Researcher: How does a nanobody grip a site where small hydrophobic side chains lie scattered among charged ones, across a helix, a loop and a neighbouring strand? The target is a site-specific recombinase from Actinomycetes.

Target sequence: MTAPRRRKPVAPANTVVAYLRVSTDEQAVSGLGIEAQRETIAQYAVRKGLTVIGEHVDAGISAKSLTGRPGALAALEAVRTGQAAGLLVAKMDRLSRSVHDGAGLMDEARHAGWALHFADLDIDTSTPAGEMAANVIISASQYERRLISQRTRDALAAKRARGDRLGRPSKTPPEVTRRIVADRAAGMSMRVIAETLTAEGVPTVRGAAVWSISTVQSVLKSQDAARLAPTGAASA

Starting nanobody: QLQLVESGGGLVQAGGSMRLSCAASRNTIDLIMGWHRQAPGKQRELVAKIFRRYTYEADSVKGRFTISRDNTKNTVYLQMNSLKVEDTAVYYCAATRFFGPPEYWGQGTQVTVSS

Predicted starting complex, target first:
Amino acid sequence: MTAPRRRKPVAPANTVVAYLRVSTDEQAVSGLGIEAQRETIAQYAVRKGLTVIGEHVDAGISAKSLTGRPGALAALEAVRTGQAAGLLVAKMDRLSRSVHDGAGLMDEARHAGWALHFADLDIDTSTPAGEMAANVIISASQYERRLISQRTRDALAAKRARGDRLGRPSKTPPEVTRRIVADRAAGMSMRVIAETLTAEGVPTVRGAAVWSISTVQSVLKSQDAARLAPTGAASA
Amino acid sequence: QLQLVESGGGLVQAGGSMRLSCAASRNTIDLIMGWHRQAPGKQRELVAKIFRRYTYEADSVKGRFTISRDNTKNTVYLQMNSLKVEDTAVYYCAATRFFGPPEYWGQGTQVTVSS
């Protein structure tokens, strides 16, 4: 199979540009986040005999697309114009936040003949083994994205259902949460708690008239209940 | 400013051994240190490099050459065993702080391997 249109780079095959990214949250913690990525990239480049001929950095960038990442665009320009033979990142998630983008960049690298390196996984997509490993990781990431999308659709459906019933609380009222936590701490079983709340006509978060054991358990596991839970000193 | 001074080169018979040293004027623990060579009529090529505990030796010398360093002496070594005539070259010590081509070079030391 011949490569499509080749304006082949003259850069030596062992040359790469490095790309580094920290989010706004990571930047607030992290001069260490960029240094850790540099360290990982440097160790990989030494071990593989690569020469890093440019460094491109997006710091404090919270945008989800390449349009908001001038460092990523400059790094891609370097491999697309043949200034470097490959692109090196410390972790896959520094380069691509979406499976589409990652798969597209891998496909581009294969067709254009440049290498994509993921230092933390010791992957070089220009090798058959590295391409296979990267494809597996991209497929797993796409599966995870589909699960996240399903969770988002489920959350939006629940929000729409809650919004259709105006005035309903979005979570268990604090006094009900305190009661459930107190009853449980006093030794009541979840069954007895559920039966008592049902008998008293206390509505569930979704407005149901009947409390189940699982609904009581869900309240007890909630963030609000965790704030009310006895300390570990009581159990010692 | 970093200065690099190579020593240890010379004439050696094929199959012999030689150790090159590169003395640095300051601590090099945060530097990528390396050895390059240039044979007559050829381009300069990477031979070996070291960063922290990680090393690389080029395929043409792997198993025969070993890079190491002693940070207490600010010195990087190239141990060359089983020398071949094709190893004849000027050997250069090189360094960089981060990525990129070497920022600092030594003057070079001649290694000549006679048959």

Modeller: It has to cover the nonpolar patches while leaving polar groups with partners or water. Every structure and outcome here comes from a computational prediction, not a laboratory measurement. Numbering runs sequentially along each chain, without an antibody scheme, and each round mutates the nanobody's running best.

Researcher: What does Y56L do in CDR2?

Modeller: It is predicted to be very harmful, so the starting design stays. Binder Tyr56 rests against the target's loop at Lys48 and Gly49, and with leucine the nanobody cannot be placed reliably. A flat ring may suit the exposed backbone there better than a branched side chain.

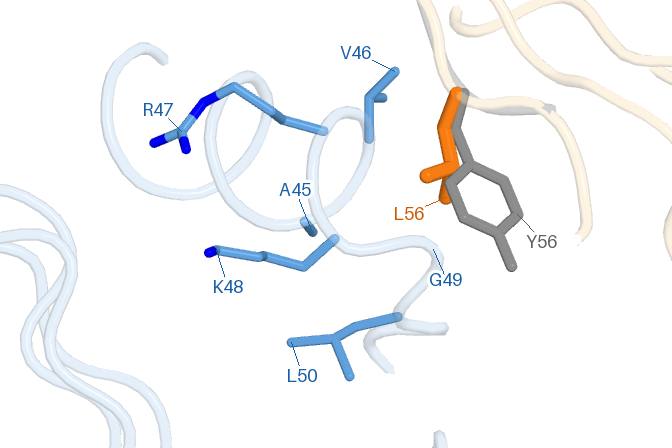
Y56L laid onto the earlier pose, with the old side chain gray, the new one orange and target residues Ala45 to Leu50 blue. Throughout, dashed lines are the polar contacts of just the one model drawn; some don't hold up in repeat predictions, and the text doesn't count them.

Researcher: And F51Y, also in CDR2?

Modeller: Predicted affinity increases, making this the running best. The ring still covers Glu39, Ala42, Gln43 and Val46 on the target helix, and now hydrogen-bonds to Glu39. Binder Phe98 also gains contact with target Ala42. The hydroxyl plausibly adds a polar partner at no cost in packing.

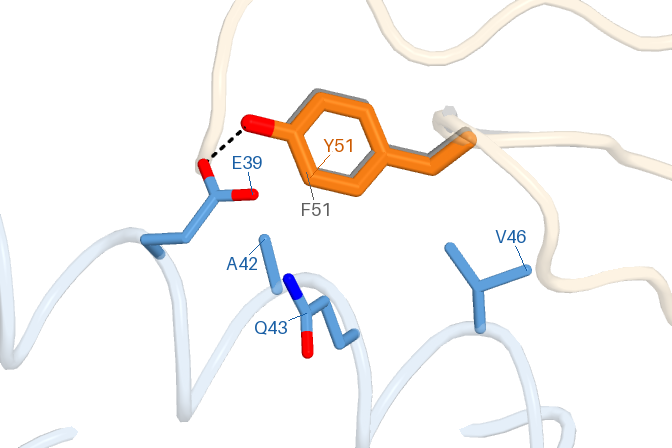
F51Y beside target Glu39, Ala42, Gln43 and Val46.

Researcher: What about T55I+T96N, in CDR2 and CDR3?

Modeller: That variant is predicted to bind more weakly and is dropped. Binder residue 55 only grazes target Val46 and Arg47 either way, and residue 96 has no lasting contact before or after. The contacts do not explain the loss.

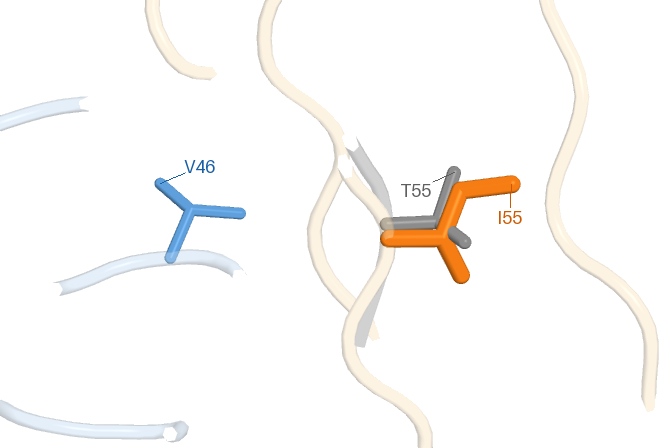
T55I near target Val46.

Researcher: How does R52K+F99V fare?

Modeller: It is expected to be a stronger binder, and both mutations carry forward. In CDR2, Lys52 keeps arginine's salt bridge to target Glu39 and also packs against it. In CDR3, Phe99 touched target Ala18, Val52 and Glu55, whereas Val99 lies along Val52, Ile53 and Gly54. Valine favors an extended backbone, which may suit this stretch, but either mutation could supply the gain.

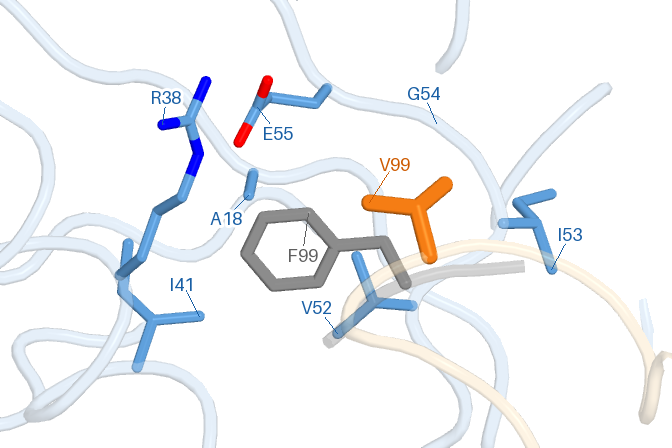
F99V with target Ala18, Arg38, Ile41 and Val52 to Glu55.

Researcher: What happens with I32L in CDR1?

Modeller: Predicted affinity decreases sharply, so Ile32 stays. Both isomers touch target Val46, and binder Tyr54 even gains contact with it. The contacts leave the drop unexplained, though the position of the side chain's branch may matter for fit.

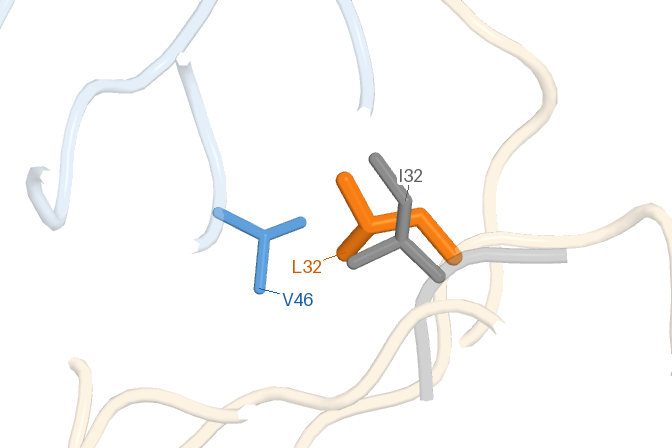
I32L next to target Val46.

Researcher: And T55I+V99F?

Modeller: The pair is predicted to be strongly harmful and is discarded. Binder residue 55 remains peripheral. Phe99 touches target Val52 and Glu55 but gives up Ile53 and Gly54, while binder Phe98 loses target Ile41, Ala42 and Glu55. Adjacent rings may crowd each other, although T55I could share the blame.

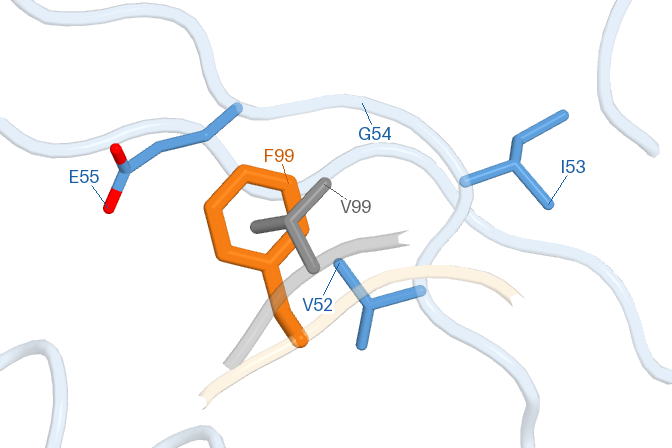
V99F alongside target Val52, Ile53, Gly54 and Glu55.

Researcher: What comes of T55R+Y56H?

Modeller: It is predicted to be harmless but no real improvement, so the running best stands. Binder Arg55 skims target Val46 and Arg47 as threonine did. His56 keeps tyrosine's contact with target Gly49 but not Lys48, consistent with a flat ring over the glycine being what matters.

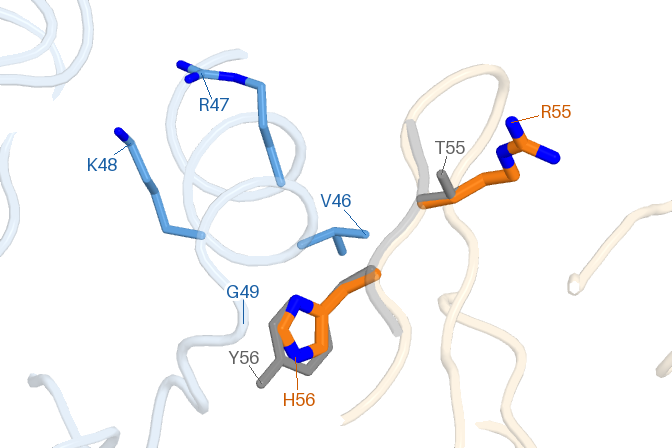
Y56H and T55R near target Val46, Arg47, Lys48 and Gly49.

Researcher: How about Y56L+F98W?

Modeller: This variant is predicted to bind far more weakly and is set aside. Binder Leu56 only brushes the loop where tyrosine rested, and binder Lys49 loses contact with target Gly49. Trp98 retains phenylalanine's contacts with target Ala18, Arg38, Ile41, Val52 and Glu55, but not Ala42. Y56L is damaging alone, so tryptophan's own effect is unclear.

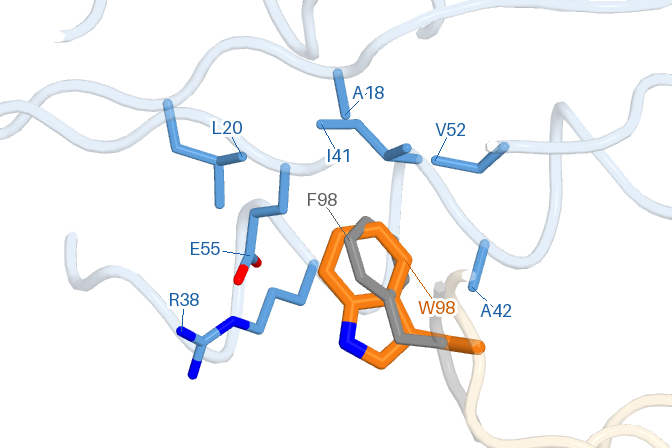
F98W among target Ala18, Arg38, Ile41, Ala42, Val52 and Glu55.

Researcher: What does Y56I+G100R give?

Modeller: A large decrease in predicted affinity, so neither is kept. In the running best, Tyr56 meets the target loop and Gly100 in CDR3 makes a backbone hydrogen bond to the backbone of target Val52. The variant has no dependable binding geometry. Losing the ring, crowding that bond, or both could be responsible.

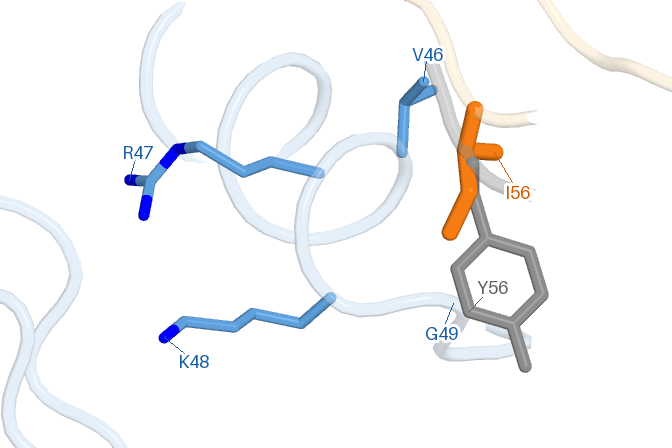
Y56I with target Val46, Arg47, Lys48 and Gly49.

Researcher: And Y51I+V99L?

Modeller: It is expected to be a much weaker binder and is dropped. Binder Tyr51 covered the helix and bonded to target Glu39, while Val99 followed target Val52 to Gly54. The new complex is too uncertain to read contacts from. Isoleucine lacks the ring and hydroxyl, and leucine is longer than valine, but their effects cannot be separated.

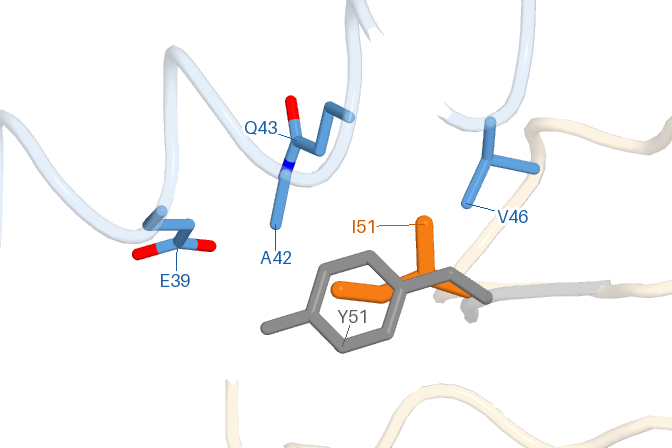
Y51I with target Glu39, Ala42, Gln43 and Val46.

Researcher: What is the effect of T55I+F98M?

Modeller: It is predicted to be harmful, leaving the running best unchanged. Of Phe98's broad footprint, binder Met98 keeps only target Arg38 and Ala42. Ile55 stays at the margin, and binder Tyr54 gains target Val46. Reduced packing may contribute, but T55I also appears in earlier losing pairs.

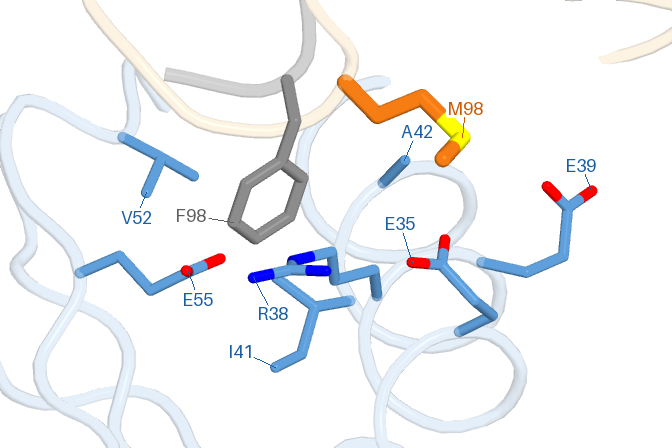
F98M amid target Arg38, Ile41, Ala42, Val52 and Glu55.

Researcher: How does a round with F98V+V99G turn out?

Modeller: Predicted affinity decreases, and the pair is not retained. Binder Val98 reaches only target Arg38 and Ala42, Gly99 scarcely meets the stretch that valine covered, and Gly100 loses its backbone bond to target Val52. Smaller side chains and a more flexible backbone probably loosen CDR3.

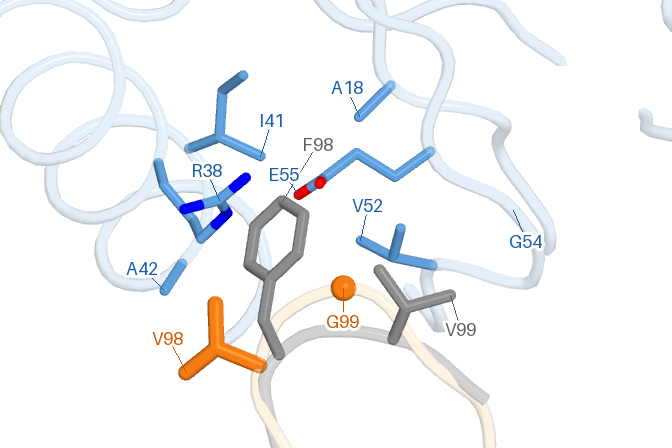
F98V and V99G with target Arg38, Ala42, Val52, Gly54 and Glu55.

Researcher: What about F98M+G100S?

Modeller: It is predicted to bind more tightly and becomes the running best. Binder Met98 gives up target Ala18 and Ala42 but holds Arg38, Ile41, Val52 and Glu55, and Ser100 preserves the backbone bond to Val52. Binder Arg97 gains a salt bridge to target Glu35, though it also approaches the target's positive Arg38. Binder Tyr56 picks up target Val46, while Tyr51 loses its hydrogen bond to target Glu39. CDR3 may settle more favorably overall, but neither mutation can take sole credit.

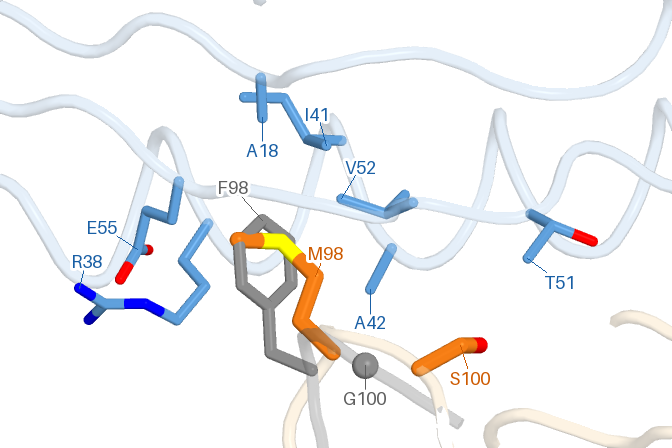
F98M and G100S with target Arg38, Ile41, Thr51, Val52 and Glu55.

Researcher: And K49H+Y51R, both in CDR2?

Modeller: They are predicted to be very harmful and are discarded. Binder Lys49 lay against target Val46 and Gly49 and hydrogen-bonded to the Leu50 backbone, while Tyr51 covered the helix. No trustworthy arrangement emerges for the variant. Histidine may lack lysine's reach, and arginine may be a poor substitute for a ring over nonpolar residues.

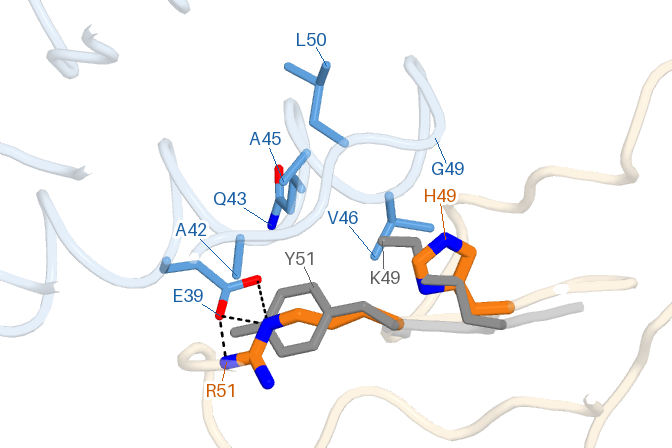
K49H and Y51R with target Glu39, Ala42, Gln43, Val46, Gly49 and Leu50.

Researcher: What does I32V+S100T do?

Modeller: Predicted affinity decreases steeply, so the running best holds. Binder Ile32 touches target Ala42 and Val46 in that design, but valine reaches only Val46. Thr100 loses the backbone bond to target Val52, Met98 loses target Glu55, and Val99 loses target Ile53 and Gly54. Threonine's extra methyl may displace CDR3, though shortening residue 32 could matter too.

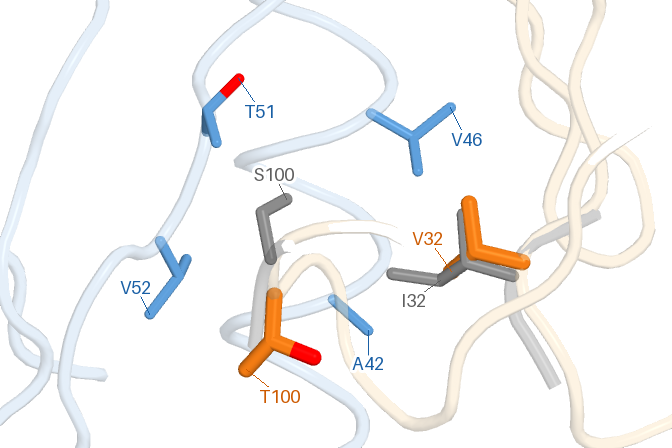
S100T and I32V with target Ala42, Val46, Thr51 and Val52.

Researcher: How about I50L+T55A in CDR2?

Modeller: Predicted affinity is essentially unchanged, and the pair is not adopted. Binder residue 50 only grazes target Val46 in either form, and Ala55 keeps a glancing contact with Val46 but not Arg47. Such marginal positions plausibly leave room for some substitutions.

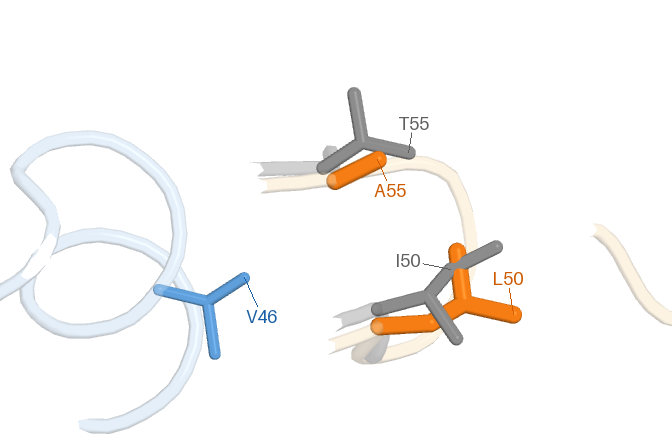
T55A and I50L near target Val46.

Researcher: Which design comes out best overall?

Modeller: The one carrying F51Y+R52K+F98M+F99V+G100S. It is predicted to bind far more tightly than the start, with a confidently modelled interface.

Final nanobody: QLQLVESGGGLVQAGGSMRLSCAASRNTIDLIMGWHRQAPGKQRELVAKIYKRYTYEADSVKGRFTISRDNTKNTVYLQMNSLKVEDTAVYYCAATRMVSPPEYWGQGTQVTVSS

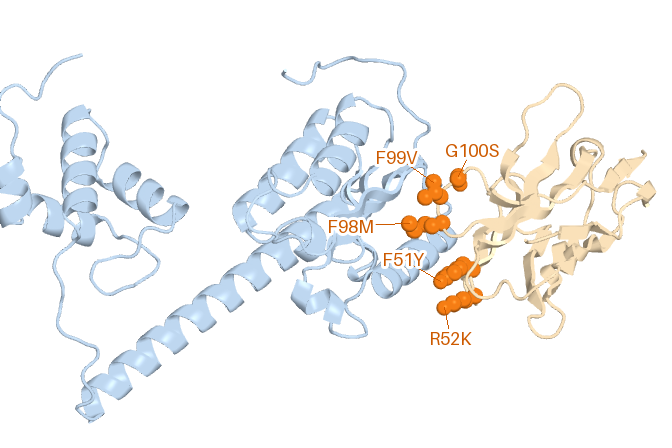
The whole final complex, with the target pale blue, the binder pale orange and side chains that differ from the start as orange spheres.

Researcher: So what does this target want from a binder?

Modeller: Along the target helix, the predictions favor binder Ile32 over Ala42 and Val46, a tyrosine at binder position 51 spanning Glu39 to Val46, and a positive side chain at 52 paired with Glu39. Binder Tyr54 meets target Gln43 and Arg47, and Arg97 pairs with target Glu35, though neither position is varied. At the target loop, they favor binder Lys49 reaching the Leu50 backbone and a flat ring at 56 over Gly49. In CDR3, the preferred combination is a flexible hydrophobic Met98 between helix and strand, a compact Val99, and a small residue at 100 that keeps the backbone bond to target Val52.

The predictions argue most directly against leucine at binder positions 32 and 56. With less certainty, because the mutations come in pairs, they disfavor replacing Lys49, removing the ring at 51, placing isoleucine at 55, enlarging Val99, shrinking 98 and 99 together, and putting a branched or long side chain at 100.